A lone phenylalanine, set on a helix among leucines and charged side chains, marks this site on the target, a transporter associated domain-containing protein from Gammaproteobacteria. The binder is a 126-residue nanobody, numbered sequentially rather than by an antibody scheme. Every structure and effect described here is computed, not measured.

Target sequence: EVEPIRQLSRHTYAVSALTDIEKFNAFFATEFTDEEVDTFGGLVMQAFGHLPQRGEQIEFEQMDVKVTSADNRRLIQLRVTVSDEQLERMESRLVEAEEE

Starting nanobody: QVQLQESGGGLVAAGGSLRLSCAASGNTFSIFAMGWYRQAPGKERELVASITSSGSTKYADSVKGRFTISRDNAKNTVYLAMASLKPEDTAVYYCAAKRWRLSGGSRRGPDIETYWGQGTQVTVSS

Modelled complex:
């Protein structure tokens, strides 16, 4: 597999629904719990309250999430759009990892 | 993929000023956090200044108040304005572009993808 999270533009990412919540959190600087579901797709389905079709969109914890691929049983790929504030949180760690 | 090219280095007297530029090629400059690093002979490379894709800046203590980082996304360029230069600022200055990356098979989670320029020499005479 290539990349479960792939940046499309400054604010926009293609995200595999199978992305582990722990890895999603590490990438996006979020703190979603994985007590009930293990994947980002699972979190998104909980937010919708049903299995959404391609093209449906929801605001989820200050991120816009659009379904870009799904079949009759599951989500496959999502487009996530983040705020400038979230980008700042994500990018602050880039410098800290290289200092020292 | 991005390629970075620094310019603007040279010889300058103590107390003087220089402005470094880093031109990026490629379609994706605006998605990177950018930084200036420097390496003096016999020393490890160190962060000088960084600027996020949204424009927030961070500086090493040794350059605060003297150096200013900025970016121009329309020109795919990041700058380092250096004032009140000291002999201790003598180094090769490198531009870096950074972003988060997550591999499909990685059990370790995301890591940092970094691209480096070739460097430009800054020499500050006493």
């Amino acid at each position: 597999e290539v990349e479960p999270i792939r940046q499309l533009s400054r604010h926009t990412y293609a995200v595999s629904a199978l992305t582990d919540i722990e890895k999603f959190n590490a990438f996006f600087a979020t703190e979603f719990t994985d007590e009930e579901v293990d994947t980002f797709g699972g979190l998104v389905m909980q937010a919708f309250g049903h299995l959404p079709q391609r093209g449906e969109q929801i605001e989820f914890e200050q991120m816009d999430v659009k379904v870009t691929s799904a079949d009759n049983r599951r989500l496959i790929q999502l487009r996530v759009t983040v705020s400038d504030e979230q980008l700042e949180r994500m990018e602050s760690r880039l410098v800290e990892a290289e200092e020292e | 993929q991005v390629q970075l090219q620094e310019s603007g280095g040279g010889l300058v007297a103590a107390g003087g000023s220089l402005r470094l530029s880093c031109a990026a090629s490629g379609n994706t400059f605006s998605i990177f956090a950018m930084g200036w690093y420097r390496q003096a002979p016999g020393k490890e490379r160190e962060l000088v200044a960084s600027i996020t894709s949204s424009g927030s800046t961070k500086y090493a203590d040794s350059v605060k108040g003297r150096f200013t980082i900025s970016r121009d996304n329309a020109k795919n360029t990041v700058y380092l304005a250096m004032a009140s230069l000291k002999p201790e600022d003598t180094a090769v200055y490198y531009c870096a572009a950074k972003r988060w990356r997550l591999s499909g098979g990685s059990r370790r989670g995301p890591d940092i993808e970094t691209y480096w320029g070739q460097g430009t020499q800054v020499t500050v005479s006493s």

In the binder's CDR3, Lys98 touches target Leu94 and forms a salt bridge with target Glu98. Binder Trp100 lies against target Phe27, Met90, Arg93 and Leu94, hydrogen bonding to the Met90 backbone. Is K98Y/W100N neutral for predicted binding?

No, it is detrimental, and the starting design stays. Tyr98 touches target Val95 and Glu98 without a salt bridge, while Asn100 keeps only Phe27 and Leu94. Losing the broad indole ring probably hurts, but this step does not separate the replacements.

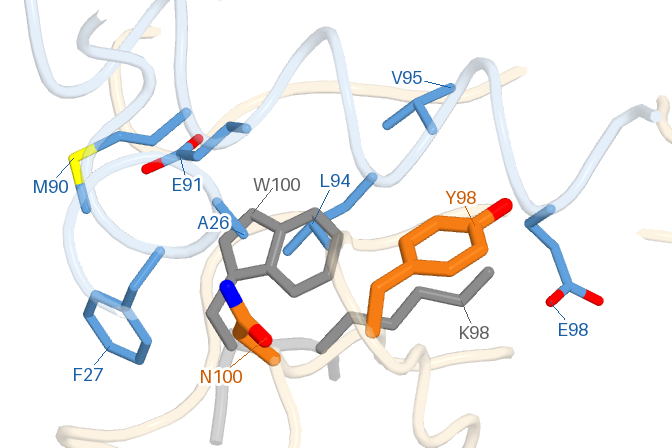
K98Y/W100N, with old side chains gray, new ones orange, and target residues including Phe27, Met90, Leu94 and Glu98 blue. Each close-up shows one of several predicted models, with close polar atoms joined by dashes; the description keeps to bonds found in a majority of the models.

Binder Ser54, in CDR2, hydrogen bonds to target Glu88. Should S54T be a priority when choosing binders to make?

Yes, predicted binding rises, and this becomes the best design so far. Thr54 keeps the bond and also rests against target Asp84 and Leu87. Its extra methyl group seems to add packing without sacrificing the hydroxyl.

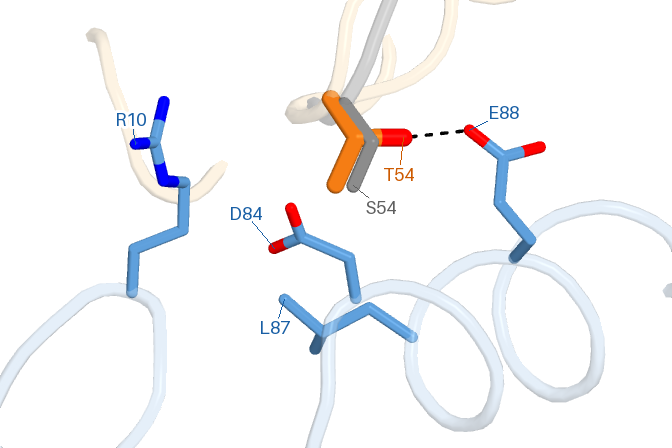
S54T beside target Asp84, Leu87 and Glu88.

Binder Ser50, in CDR2, grazes target Val95, and Gly104, in CDR3, shares a backbone hydrogen bond with target Val2. Suppose someone claims that S50A/G104A beats the best design so far. Do you agree?

Agree: it is predicted to bind better, and both replacements are kept. Ala50 settles against Val95, while Ala104 loses the backbone bond and only brushes the target's N-terminus. A methyl plausibly suits valine better than a hydroxyl does, though neither replacement is tested alone.

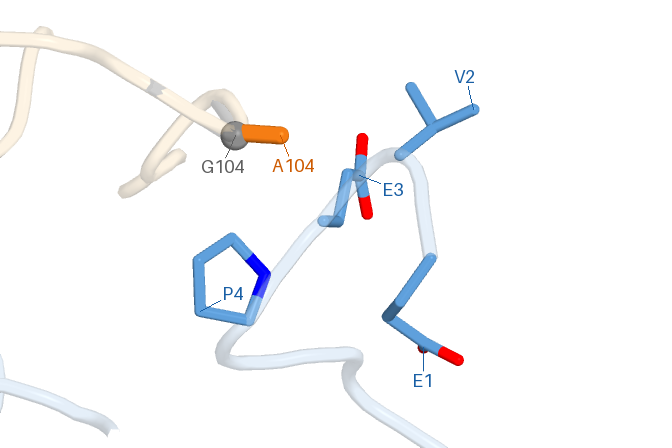
G104A beside target Glu1, Val2, Glu3 and Pro4.

Binder Tyr59, in CDR2, makes no lasting contact with the target. How would you characterise the outcome of Y59D?

Predicted binding is essentially unchanged, and Tyr59 stays. Aspartate makes no lasting contact either, which probably explains why such different chemistry is tolerated.

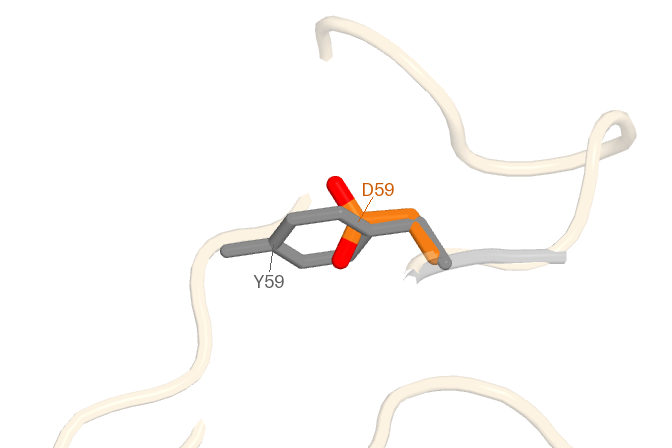
Y59D, with no target residue near enough to draw.

Binder Thr52, in CDR2, hydrogen bonds to target Glu88 and leans on Glu91. Is predicted binding better after T52Y, or not?

Not better, but about the same, so Thr52 remains. Tyr52 spreads across target Glu88, Glu91, Ser92 and Val95 but gives up the hydrogen bond. The gain and loss may roughly cancel.

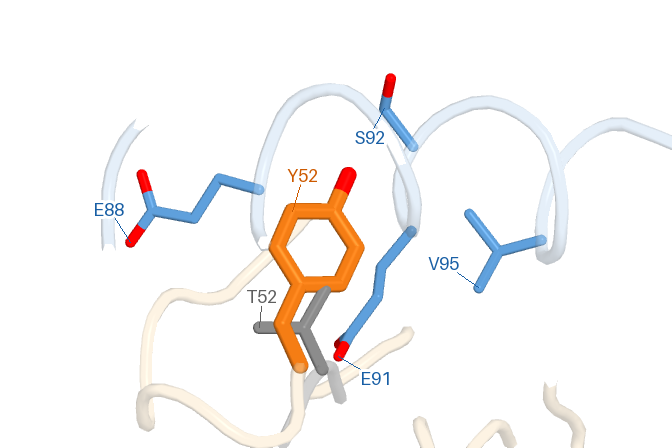
T52Y against target Glu88, Glu91, Ser92 and Val95.

Binder Ala33, in CDR1, skims target Glu91 and Leu94, and Ser103, in CDR3, skims target Pro4. Binder Thr54 and Ser56 both bond to target Glu88, with Thr54 also touching Asp84 and Leu87. Is A33G/T54S/S56G/S103R a neutral change?

No, it is predicted to be detrimental and is dropped. Ser54 leaves target Asp84 and Leu87 and bonds to Arg10, while Gly56 reaches Glu88 through its backbone. Gly33 and Arg103 make little contact. Lost threonine packing is one possible cause among several.

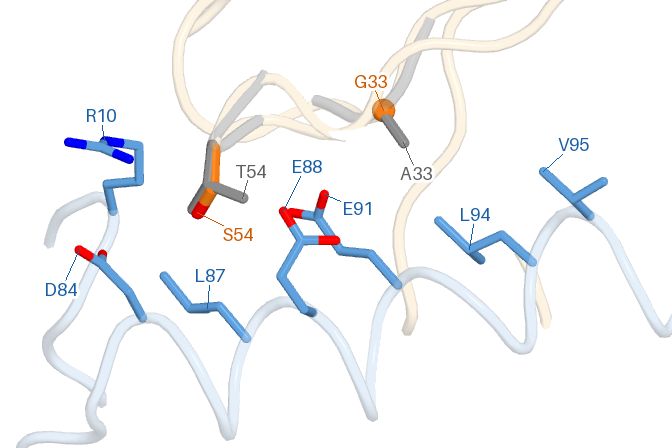
A33G/T54S near target Arg10, Asp84, Leu87, Glu88 and Glu91.

Binder Ser53, in CDR2, rests on target Arg10, makes backbone hydrogen bonds with Arg10 and Glu91, and offers its hydroxyl to Glu91. Does S53I deserve priority?

No, predicted binding falls sharply, so Ser53 stays. Ile53 keeps the backbone bonds and presses on target Leu87 and Glu91, but binder Trp100 loses its packing with target Met90. A greasy branch probably serves the Glu91 carboxylate poorly in place of a hydroxyl.

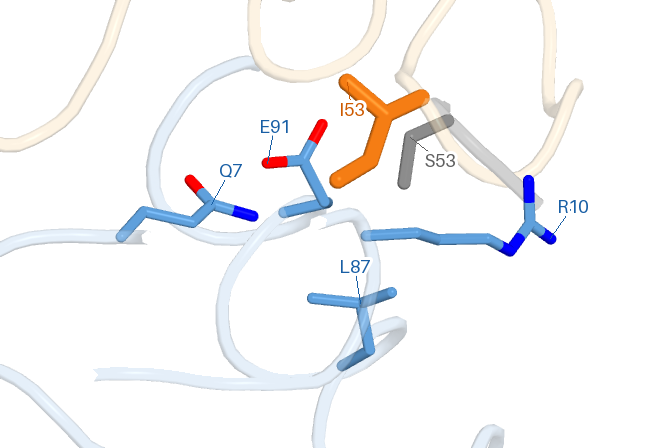
S53I among target Arg10, Leu87 and Glu91.

Binder Ser56, in CDR2, hydrogen bonds to target Glu88. The claim is that S56G alone makes a better binder. Agree or disagree?

Disagree: predicted binding is about equal, and Ser56 is retained. Gly56 bonds to Glu88 through its backbone, apparently standing in for the hydroxyl.

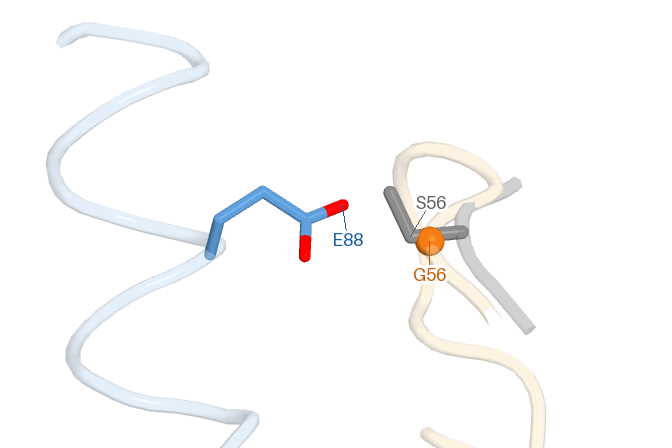
S56G beside target Glu88.

The backbone of binder Ser106, in CDR3, hydrogen bonds to target Lys23. How would you describe binding after S106W?

It is severely impaired in the prediction, and the replacement is discarded. Trp106 loses the bond and hardly meets Lys23. Its bulk may push the loop out of position, showing how a backbone contact can depend on the side chain.

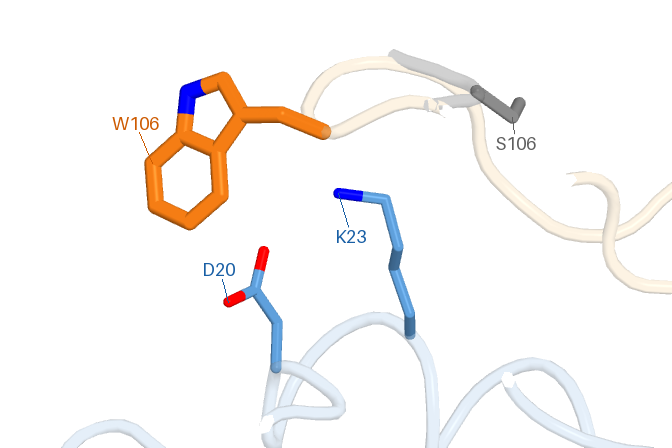
S106W near target Asp20 and Lys23, with the old binder laid onto the new pose.

Binder Thr54 sits against target Asp84 and Leu87 while bonding to Glu88. Is binding better after T54S alone, or not?

No, it is predicted to be worse, and Thr54 stays. Ser54 still bonds to Glu88 but loses Asp84 and Leu87. This supports a role for the methyl group and suggests that its loss contributed to the A33G/T54S/S56G/S103R result.

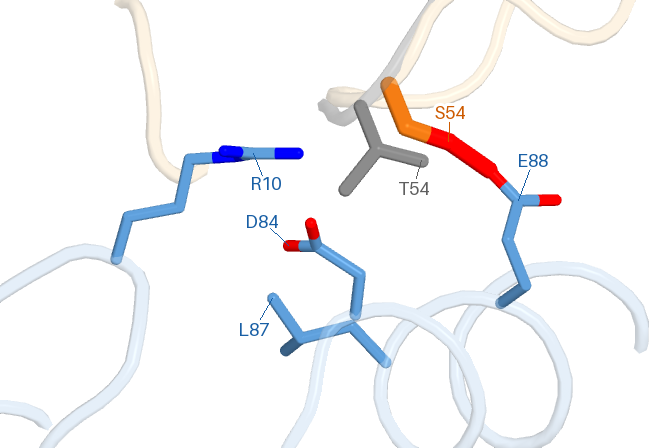
T54S beside target Asp84, Leu87 and Glu88.

Binder Ser30, in CDR1, lies just within reach of target Arg10. Is S30W neutral as far as binding goes?

No, the computed effect is detrimental, so Ser30 remains. Trp30 covers target Gln7, Ser9 and Arg10, but binder Ser53 loses its packing and backbone bond with Arg10. The new contacts seem to displace more useful ones.

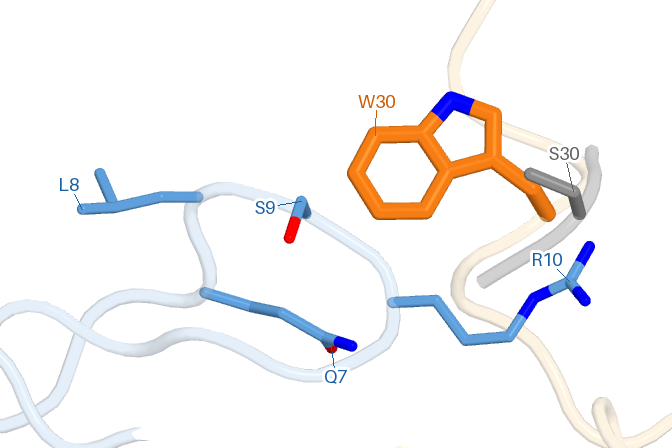
S30W along target Gln7, Leu8, Ser9 and Arg10.

Binder Ile31, in CDR1, touches target Gln7, and Leu102, in CDR3, nestles among target Pro4, Ile5, Lys23 and Phe27. Binder Thr54 meets target Asp84, Leu87 and Glu88, and Trp100 spans target Phe27, Met90, Arg93 and Leu94. Should you prioritize I31L/T54D/W100R/L102V?

No, predicted binding drops steeply, and the variant is set aside. It has no reliable modelled placement, so new contacts cannot be read. Aspartate beside acidic residues and arginine in a largely nonpolar patch are both plausible liabilities.

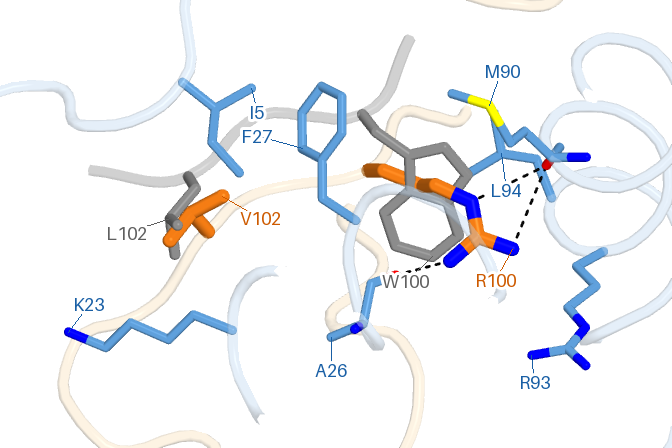
W100R/L102V with target Ile5, Phe27, Met90 and Leu94.

Binder Arg99, in CDR3, lightly brushes target Gln7 and Leu94. Would you agree that R99T improves on the best design so far?

Disagree: it is predicted to bind far worse, with no dependable binding arrangement, and Arg99 stays. The contacts do not explain this, though arginine may support the loop's shape.

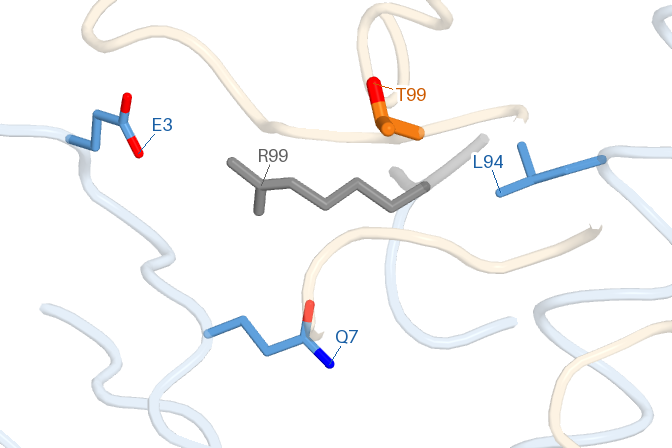
R99T with target Glu3, Gln7 and Leu94.

Binder Thr52 and Ser56 bond to target Glu88, with Thr52 also touching Glu91. In CDR3, the Ser106 backbone bonds to target Lys23, which binder Arg107 grazes. How would you characterise T52K/S56H/S106E/R107D?

Predicted binding is greatly impaired, and nothing is kept. Lys52 forms a salt bridge with target Glu88 and bonds to Ser92, and His56 bonds to Glu88. However, Glu106 loses the Lys23 bond and Asp107 has no stable contact. Disruption in CDR3 may outweigh any gain in CDR2.

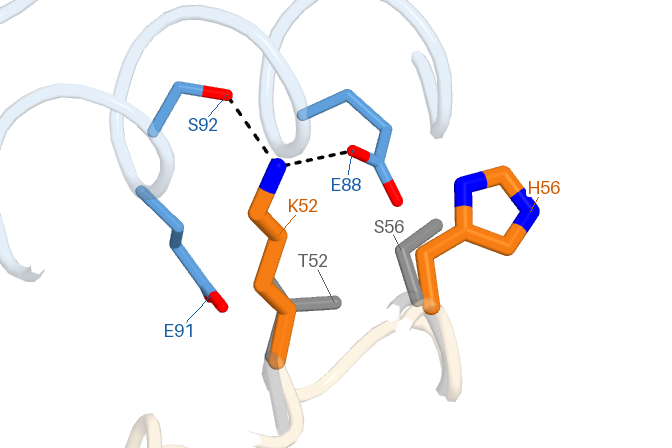
T52K/S56H beside target Glu88, Glu91 and Ser92.

Binder Ala33 skims target Glu91 and Leu94, and Lys58, in CDR2, skims target Val95 and Glu96. In CDR3, Arg101 forms a salt bridge with target Glu3, and Pro110 rests on target Ala26 and Phe27. Is binding better after A33G/K58S/R101K/P110R, or not?

No, it is predicted to be far worse, and the variant is dropped. Its position on the target is uncertain. Trading a rigid, nonpolar proline for a flexible, charged arginine could matter, but no replacement can be singled out.

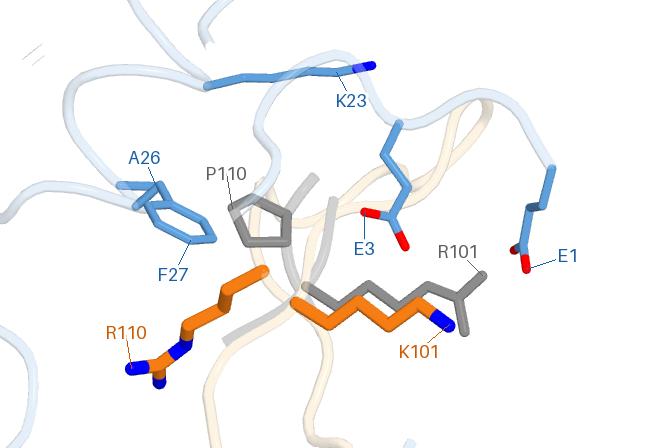
R101K/P110R with target Glu3, Ala26 and Phe27.

Binder Gly109, in CDR3, makes glancing contact with target Lys23. Is G109R a neutral change?

No, it is strongly detrimental to predicted binding, so Gly109 remains. Arg109 merely grazes target Ala26, and the contacts offer little explanation. The loop may need glycine's small size or backbone freedom.

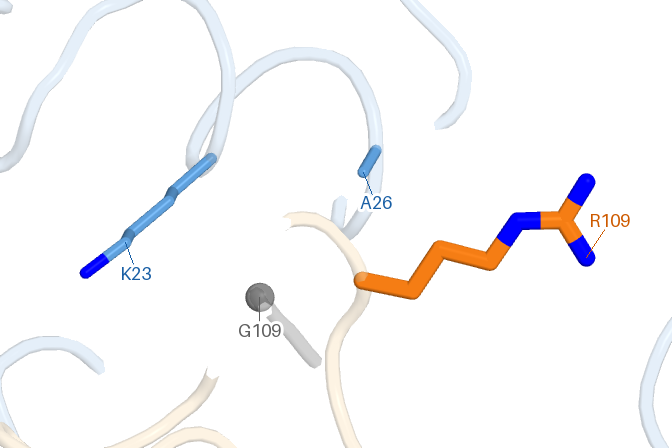
G109R near target Lys23 and Ala26.

Binder Ile31 touches target Gln7, Ser53 bonds to target Arg10 and Glu91, Lys98 touches target Leu94, and Leu102 sits among target Pro4, Ile5, Lys23 and Phe27. Is I31F/S53D/K98Q/L102D worth prioritizing?

No, predicted binding falls heavily, and none of it is carried forward. No trustworthy placement emerges. Asp53 might repel target Glu91, and Asp102 would bring charge into a mostly hydrophobic patch, but neither effect is isolated.

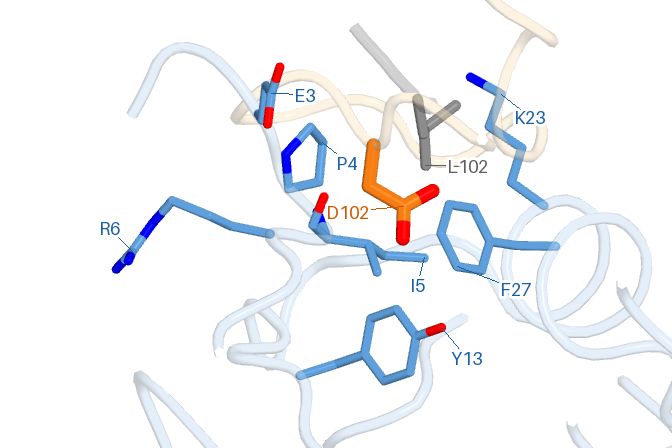
L102D near target Pro4, Ile5, Lys23 and Phe27, with the variant laid onto the earlier design's pose.

Binder Ile31 touches target Gln7, and Ala33 skims target Glu91 and Leu94, while Gly55 and Tyr59 in CDR2 have no lasting contact. The claim is that I31E/A33V/G55D/Y59F beats the best design so far. Agree or disagree?

Agree: it is predicted to bind better, and all four replacements are kept. Glu31 lies against target Gln7 and Ser9, and Val33 against target Glu91. Asp55 and Phe59 make no lasting contact, and binder Arg101 loses its salt bridge to target Glu3. Valine may fill spare room and glutamate may suit the polar strand, but the credit belongs to the set.

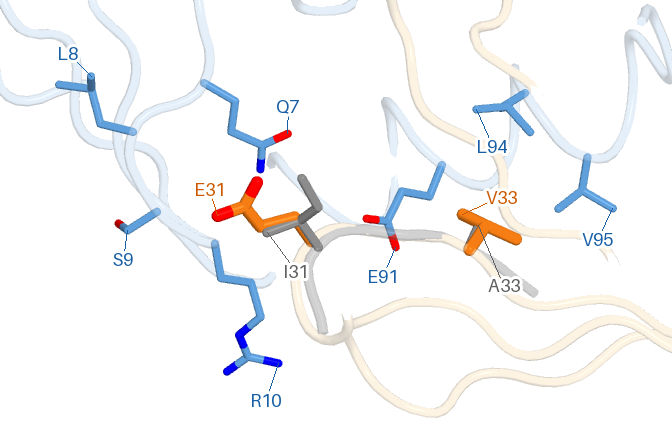
I31E/A33V beside target Gln7, Ser9, Glu91 and Leu94.

The best design overall carries I31E/A33V/S50A/S54T/G55D/Y59F/G104A. It is predicted to bind far better than the start, with a confidently modelled interface.

Final nanobody: QVQLQESGGGLVAAGGSLRLSCAASGNTFSEFVMGWYRQAPGKERELVAAITSTDSTKFADSVKGRFTISRDNAKNTVYLAMASLKPEDTAVYYCAAKRWRLSAGSRRGPDIETYWGQGTQVTVSS

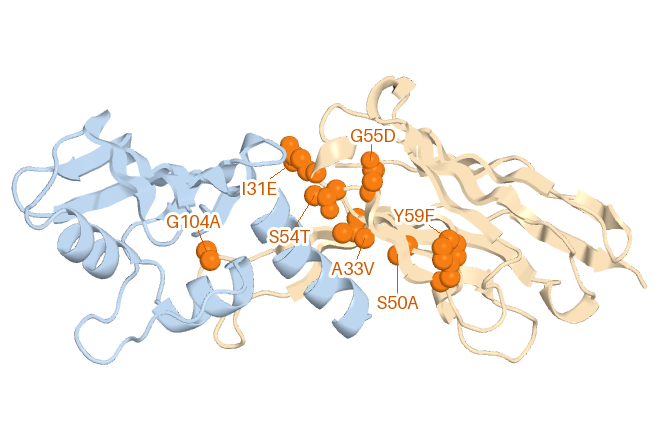
The whole final complex, with the target pale blue, the binder pale orange, and side chains that differ from the start as orange spheres.

The predictions favor a binder whose CDR3 surrounds target Phe27 with nonpolar side chains: a large aromatic at Trp100, an aliphatic at Leu102 and a compact ring at Pro110, although these are only ever replaced in combination. Binder Lys98 and Ile112 cover target Leu94. Single replacements argue for keeping binder Arg99, Ser106 and Gly109 despite their modest contacts.

In CDR2, the predictions favor small hydroxyl residues facing the target's acidic helix, especially Ser53 at target Glu91 and Thr54 at target Asp84, Leu87 and Glu88. Binder positions 52, 56 and 59 allow some variation, while Glu31, Val33 and Ala50 add packing as members of successful sets. The changes to avoid are bulky side chains at binder positions 30, 53, 106 and 109 and, more tentatively, charged ones at 100, 102 and 110.